# Shaping an antibody against a halobacterial output domain

The surface this binder covers is largely helical, with a bit of strand and some loops alongside, and it mixes acidic side chains with aliphatic and aromatic ones. It belongs to a halobacterial output domain-containing protein.

Target sequence: MYMASSELSTSDLLDQQLTVRRVDSVDPTATVRHVDQLEPAALEEFYELCEDGGSIPVTDAELEVGEVIVFTDYFVVDGV

Starting antibody Fv: VH: EVQLVESGGGLVKPGGSLKLSCAASGFTFDDYFMSWVRQTPEKRLEWVAMISIEGSRSYYPDSVKGRFTISRDNAKNTLYLQMSSLRSEDTAMYYCARFEMYPSLAYWGQGTLVTVSS VL: DIQMTQSPASQSASLGESVTITCLASQTRRTRIAWYQQKPGKSPQLLIYAASKLEDGVPSRFSGSGSGTKFSFKISSLQAEDFVSYYCQQHRILSQTFGGGTKLEIK

This is the structural model for those sequences.
């Protein structure tokens, strides 16, 4: 096994960015958290993602791809 | 029009307690985190508390942690600051402010004065 | 805690001149800077958010710039009403620290 399977997992995540998008409905299998439930680091990430063009590296993130944050609307965390 | 109106300030002796209120109107109150900021006689601005939308989380600097409690009543569109164990350095004008999604404080009240003196 | 060092504490200038005020943040990650004006007897008024974005209704002679630890606020072509106080603020959730302020005085 290359160190690459561990490095690849880590390296692939280092290249990925998180974003958010507003949605009207929630996938019933999604993890859902209200914005009040976010720890300070995750909350700062969420506000950063909500800025125009906001993204953060997945490896820096407390938020997870596929989860939904309930705020003024539903916001889905995407990997891109 | 967004309005924030503070009340409850006054003269209090060291070690005393005081509860401030901030009446909000002109916006959906429970869409916003809310903050208290004070301005000392030396004109320094100091953040003193922030509260999450449902009130489940509160945040404080070390200078007031354990002595001040921020709370909100979303049914009454009102923000509160309970201050206890007051010290002379807590003398300030206390403002409530709306915390914006682009982090900043775009809307402030006119303030309520707290004087802590023997 | 994050520290914000604002300089100068006071500055004299003439009408029509330009001035620059600086703030230094003690940390670089996710620092978001706002700039406020405060007229005597009034609460602070937001001018700049996200380091460089002008709040609606704010004249274009006001500008902000910077990244990392150093942030600048500039007023071009000073008007009489600009000779008041200015504050920077970083606005992280756990640390919403203000700079010490700058009083701008007319020569």
């Amino acid at each position: 096994m290359y160190m690459a399977s561990s490095e690849l997992s880590t390296s692939d995540l280092l290249d990925q960015q998180l974003t958010v998008r507003r949605v009207d409905s929630v996938d019933p299998t999604a993890t859902v958290r209200h914005v009040d439930q976010l720890e300070p680091a995750a909350l700062e990430e969420f506000y950063e993602l909500c800025e125009d063009g906001g993204s953060i590296p997945v490896t820096d993130a407390e938020l997870e791809v596929g989860e939904v944050i309930v705020f003024t609307d539903y916001f889905v965390v995407d990997g891109v | 029009e967004v309005q924030l109106v503070e009340s409850g300030g006054g003269l209090v002796k060291p070690g005393g307690s005081l509860k401030l209120s901030c009446a909000a109107s002109g916006f959906t109150f429970d869409d916003y985190f809310m903050s208290w900021v004070r301005q000392t006689p030396e004109k320094r601005l100091e953040w003193v508390a922030m509260i999450s939308i449902e009130g489940s989380r509160s945040y404080y600097p070390d200078s007031v942690k354990g002595r001040f409690t921020i709370s909100r009543d979303n049914a009454k569109n009102t923000l509160y600051l309970q201050m206890s164990s007051l010290r002379s350095e807590d003398t300030a004008m206390y403002y409530c402010a709306r915390f914006e999604m682009y982090p900043s404080l775009a809307y402030w009240g006119q303030g309520t004065l707290v004087t802590v003196s023997s | 805690d994050i520290q914000m060092t604002q300089s100068p504490a006071s500055q004299s200038a003439s009408l029509g001149e330009s001035v620059t005020i600086t703030c230094l943040a003690s940390q670089t990650r996710r620092t978001r800077i706002a700039w406020y004006q405060q007229k005597p007897g009034k609460s602070p008024q937001l001018l700049i958010y996200a380091a460089s974005k002008l709040e609606d209704g704010v004249p274009s002679r006001f500008s902000g710039s910077g990244s990392g630890t150093k942030f600048s606020f500039k007023i071009s072509s000073l008007q009489a009403e600009d000779f008041v106080s200015y504050y920077c603020q970083q606005h992280r959730i756990l640390s919403q620290t203000f700079g010490g302020g700058t009083k701008l005085e007319i020569k």

Every complex here is a computed model, and every binding outcome is a prediction, not a measurement. Binder residues carry HC (heavy chain) or LC (light chain), unprefixed residues are the target's, and numbering is sequential along each chain. Each step edits the incumbent, the best design so far, and is judged against it. Edits carry forward only when the step helps.

## Step 1: HC F33V, HC G55Y, LC R32F

These edits, in CDR-H1, CDR-H2 and CDR-L1, are together expected to hurt. They shrink an aromatic residue, replace a flexible glycine and remove a positive charge. Neither design can be placed reliably on the target, so contacts offer no explanation.

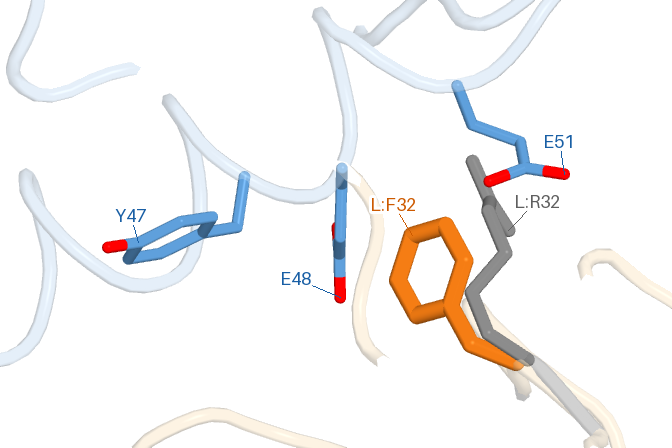
LC R32F near target Y47, E48 and E51, with the old binder laid onto the new pose (old side chain gray, new orange, target blue). These views use one predicted model apiece and draw its polar contacts as dashes; only those that persist from model to model count as bonds in the text.

## Step 2: HC I53L, LC R30Y

This pair is expected to help and gives a new incumbent. A well-defined pose emerges, in which HC L53 of CDR-H2 nestles against target H34, V35 and F71 and makes a backbone hydrogen bond to D36. LC Y30 in CDR-L1 finds no steady partner. Leucine, branching farther from the backbone than isoleucine, may fit this patch better, although the edits are not tested separately.

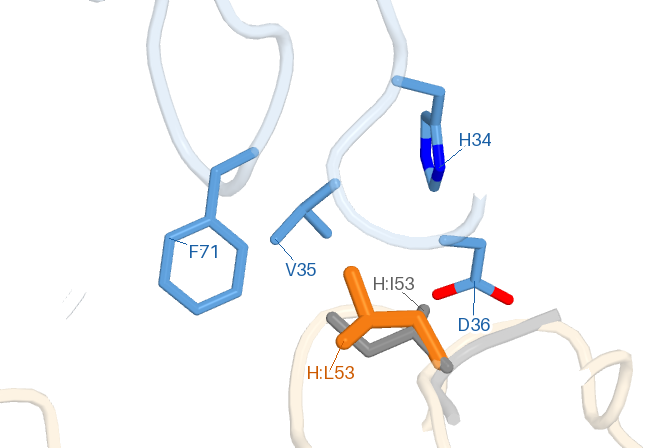
HC I53L beside target H34, V35, D36 and F71.

## Step 3: HC S56Y, HC R57P, HC Y102F

The trio is expected to hurt badly. In the incumbent, HC S56 hydrogen-bonds to D36, while HC R57 bonds to the backbone of D36 and L38 and forms a salt bridge with E39. HC Y102 in CDR-H3 has no steady contact. The variant has no dependable pose, plausibly because proline cannot donate arginine's hydrogen bonds and tyrosine is too long to replace serine.

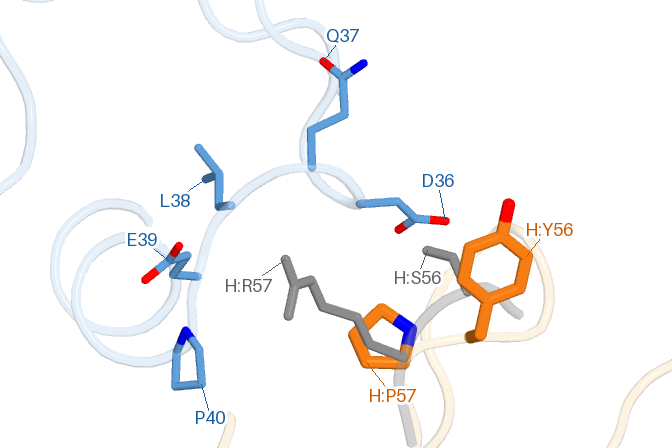
HC R57P and HC S56Y along target D36 through P40.

## Step 4: HC M101F, LC I93V, LC L94T

These edits are expected to help, and all are kept. HC F101 in CDR-H3 lies against C50 and F71, as methionine did, but offers a rigid ring. In CDR-L3, LC V93 retains isoleucine's contacts with L43, E44 and Y47 and adds a backbone hydrogen bond to E44. LC T94 still touches P40 and trades leucine's packing against E44 for an extra hydrogen bond, a natural match of hydroxyl and carboxylate.

Elsewhere, HC F99 meets Y47 and LC R32 forms a salt bridge with E44. The credit belongs to the set.

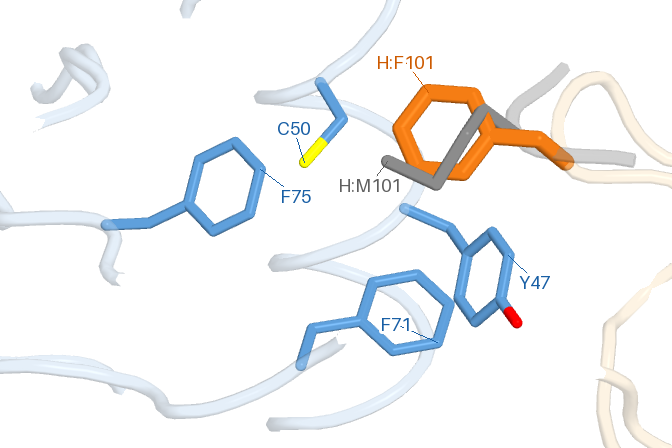
HC M101F among target Y47, C50, F71 and F75.

## Step 5: HC F33G, HC S56R

Making both edits is expected to hurt greatly. HC F33 rests on L43 in the incumbent, and HC S56 bonds to D36. Glycine removes the ring and arginine may crowd the serine's site, so either could explain why the pose becomes uncertain.

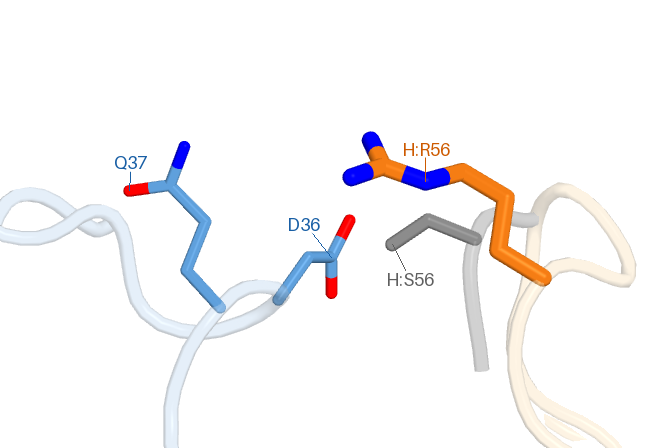
HC S56R near target D36 and Q37.

## Step 6: HC E54D, LC R92G

Here the edits are expected to hurt severely, and no clear pose remains. HC E54 had leaned on D36 and made a backbone hydrogen bond to it, while LC R92 had a salt bridge with E44. Aspartate keeps a negative charge beside an acid with less surface for packing. Glycine forfeits the salt bridge and may loosen CDR-L3.

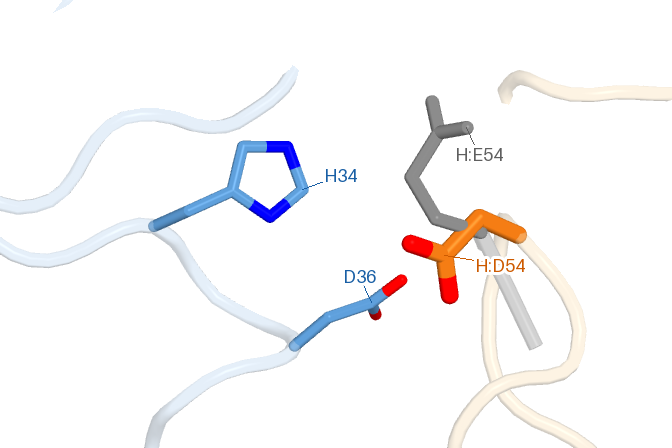
HC E54D beside target H34 and D36.

## Step 7: HC F99Y, LC V93F

These enlargements are expected to hurt badly. Both original residues touch Y47, and LC V93 also fits against L43 and E44. The variant cannot be placed with confidence, suggesting that this helix face leaves little room for the added hydroxyl, the new ring or both.

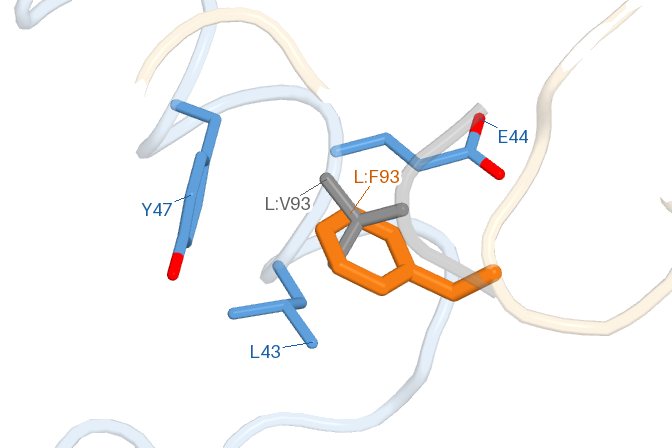
LC V93F against target L43, E44 and Y47.

## Step 8: HC R57L, HC Y59W, HC F101H

This combination is expected to hurt greatly, leaving the pose unresolved. Leucine cannot reproduce HC R57's hydrogen bonds to the backbone of D36, Q37 and L38, or its salt bridge with E39. Histidine brings polarity where HC F101 covers C50 and F71, and tryptophan adds bulk where HC Y59 only grazes P40 and L43. Any of these could contribute.

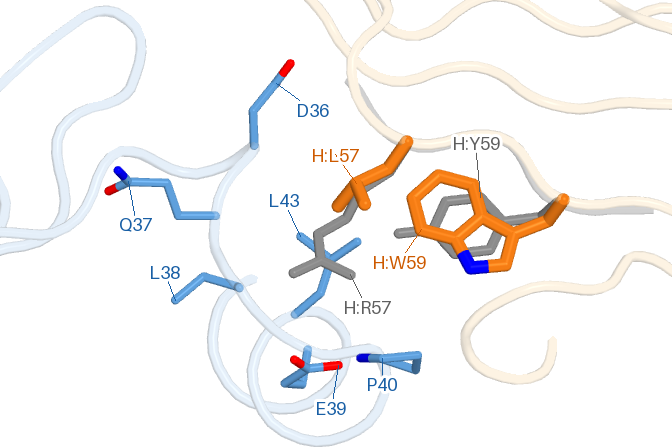
HC R57L and HC Y59W near target D36 through P40 and L43, with the variant laid onto the earlier design's pose.

## Step 9: HC L53F, HC Y59H, HC Y102W

Together these are expected to hurt severely. Phenylalanine may overfill HC L53's site against H34, V35 and F71, and tryptophan lacks the hydroxyl of HC Y102, which by now hydrogen-bonds to D52. HC Y59 has only glancing contacts to lose. Without a reliable new pose, the cause stays open.

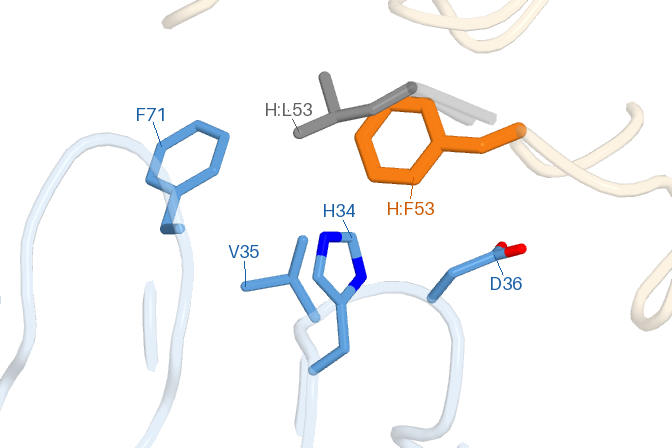
HC L53F beside target H34, V35, D36 and F71.

## Step 10: HC S52L, HC E54L

The two leucines are expected to help, and both join the incumbent. HC L52 gives up serine's hydrogen bond to D36 and instead lies across D36 and L43. HC L54 keeps the backbone bond and packing at D36 and also reaches H34. Nearby, HC F33 gains contact with F71, and HC Y59 with P40. Broader nonpolar contact and less charge repulsion near D36 are plausible reasons.

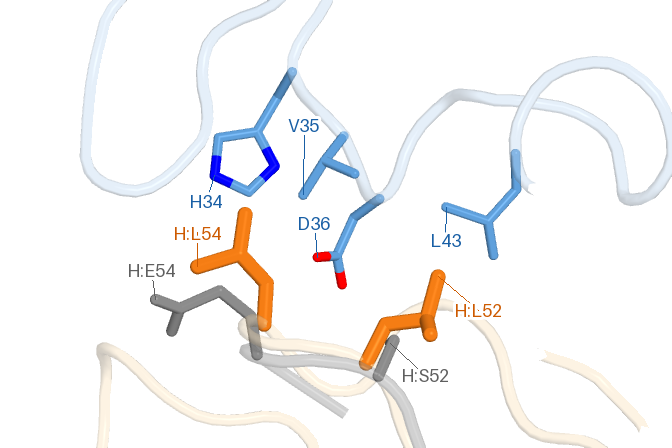
HC E54L and HC S52L with target H34, V35, D36 and L43.

## Step 11: HC L52F, HC G55I

This pair is expected to hurt badly. HC F52 still touches D36 and L43, and HC I55 adds packing to glycine's backbone bond with D36. However, HC L54 stops packing against H34 and D36, and HC F33 loses F71. The added bulk, or the loss of glycine's flexibility, may displace these neighbors.

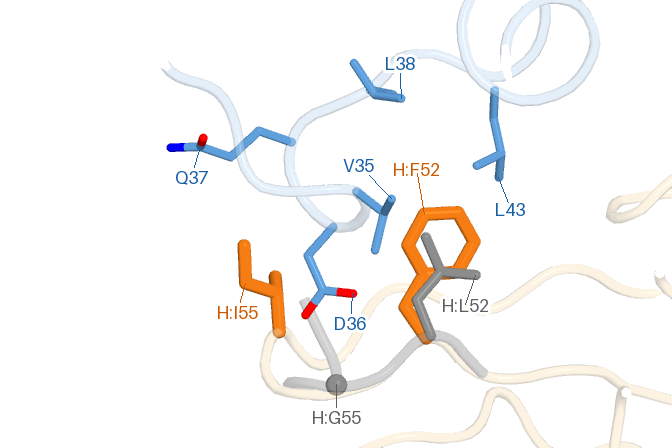
HC L52F and HC G55I near target V35 through L38 and L43.

## Step 12: HC L54Y, HC F99D

These edits are expected to hurt. HC Y54 preserves leucine's contacts with H34 and D36, but HC D99 loses the ring's contact with Y47, and HC P103 leaves Y47 too. New contacts elsewhere, including a salt bridge from LC R29 to D60, apparently do not compensate. Swapping an aromatic for an acid near this acidic surface is a likely cost.

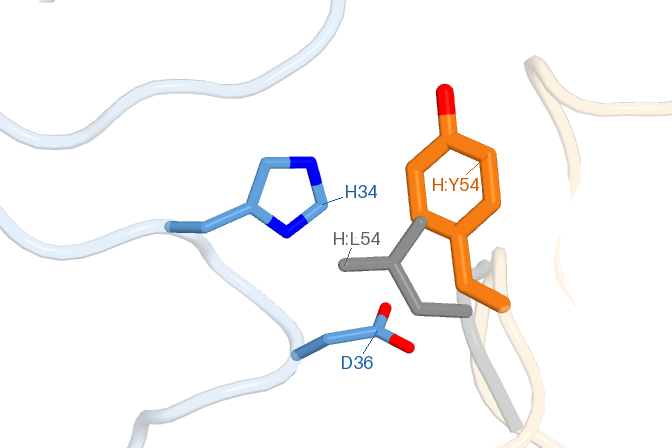
HC L54Y beside target H34 and D36.

## Step 13: HC P103K, LC Y30R

The two basic residues are expected to help and are carried forward. HC K103 in CDR-H3 gives up proline's contact with Y47 and has no steady partner. LC Y30 had come to lie along E44, E45 and E48, whereas the restored LC R30 forms a salt bridge with E51 and bonds to the backbone of D52.

LC R32 loses its own bridge to E51, while HC F101 gains F46 and a backbone bond to Y47. Added positive charge probably suits this surface, though neither edit is isolated.

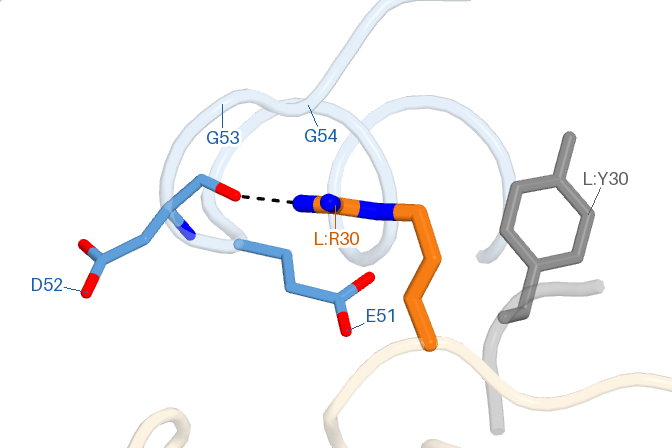
LC Y30R near target E51 through G54, with the old binder laid onto the new pose.

## Step 14: HC L52S, HC S56R, LC R32F

Taken together, these are expected to hurt. HC S52 regains its hydrogen bond to D36 but surrenders leucine's packing there and at L43. HC R56 contacts D36 through packing and a backbone bond, replacing serine's hydrogen bond. LC F32 lies along Y47, E48 and E51 without arginine's bond to the Y47 backbone, and LC T31 loses some of its hold on E51. The cost may be spread over both chains.

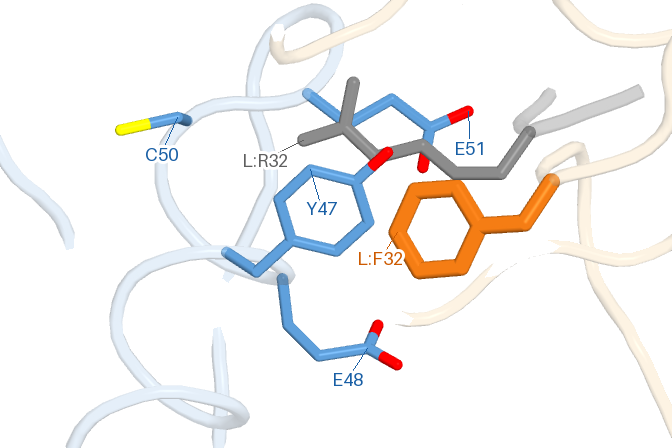
LC R32F with target Y47, E48, C50 and E51.

## Step 15: HC L53M, LC T31F

This pairing is expected to hurt. HC M53 keeps leucine's contacts with H34, D36 and F71 but misses V35. LC F31 has no lasting contact where threonine hydrogen-bonded to E51, and the neighboring salt bridges rearrange. A small hydroxyl probably serves this acid better than a ring does.

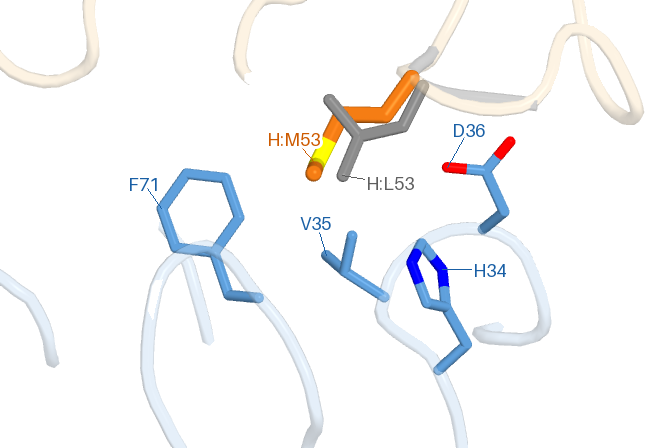
HC L53M beside target H34, V35, D36 and F71.

## Step 16: HC F33S, LC V93L

The edits are expected to hurt greatly, and the pose becomes uncertain. Serine cannot cover V35 and F71 as HC F33 now does, and leucine may be too long for LC V93's place against L43 and Y47.

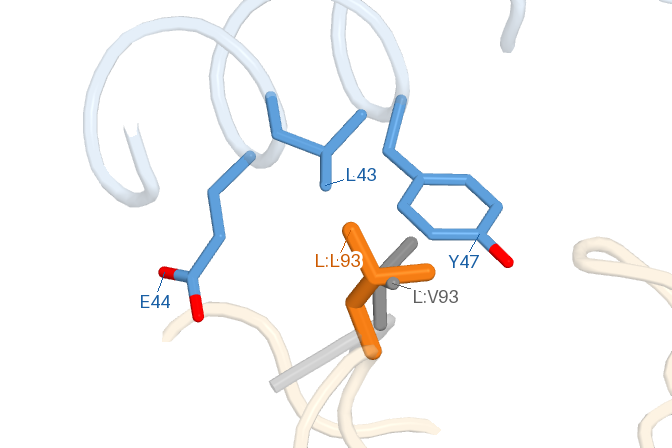
LC V93L against target L43, E44 and Y47.

## The resulting design

The best design overall is the incumbent from step 13: VH: EVQLVESGGGLVKPGGSLKLSCAASGFTFDDYFMSWVRQTPEKRLEWVAMILLLGSRSYYPDSVKGRFTISRDNAKNTLYLQMSSLRSEDTAMYYCARFEFYKSLAYWGQGTLVTVSS VL: DIQMTQSPASQSASLGESVTITCLASQTRRTRIAWYQQKPGKSPQLLIYAASKLEDGVPSRFSGSGSGTKFSFKISSLQAEDFVSYYCQQHRVTSQTFGGGTKLEIK

It carries HC S52L, HC I53L, HC E54L, HC M101F, HC P103K, LC I93V and LC L94T, with LC R30 back as it began. It is predicted to be a far better binder than the start, with a confidently modeled interface.

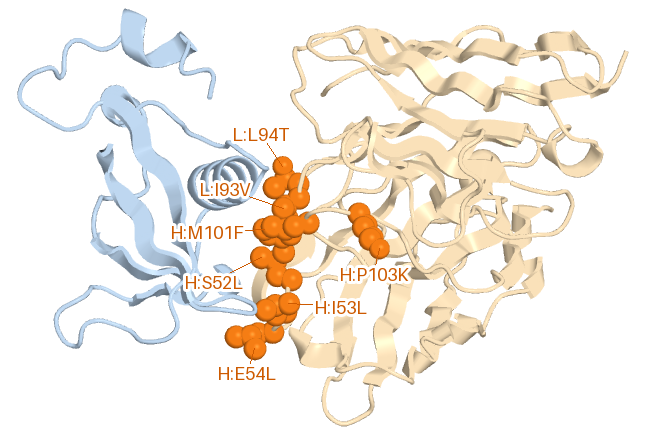
The whole final complex, target pale blue and binder pale orange, with side chains that differ from the start as orange spheres.

## What this target wants

Because the edits come in groups, preferences at single positions are inferences. The predictions favor a closely fitted nonpolar center: HC L52, HC L53 and HC L54 around target H34 to D36, the rings of HC F33 and HC F101 on F71, HC F99 on Y47, and a compact LC V93 against L43 and Y47.

Around that center they favor hydrogen-bond donors and positive charge. Small hydroxyl residues meet the acids, with HC S56 at D36, LC T94 at E44 and LC T31 at E51. HC R57 and LC R32 bond to the target's backbone, LC R92 lies against E44, and LC R30 and LC K53 pair with E51 and D52, respectively.

They disfavor designs that shrink HC F33, put an acid in place of HC F99, strip away HC R57 or LC R92, or add bulk at HC L52, HC L53, HC G55, HC S56 or LC V93.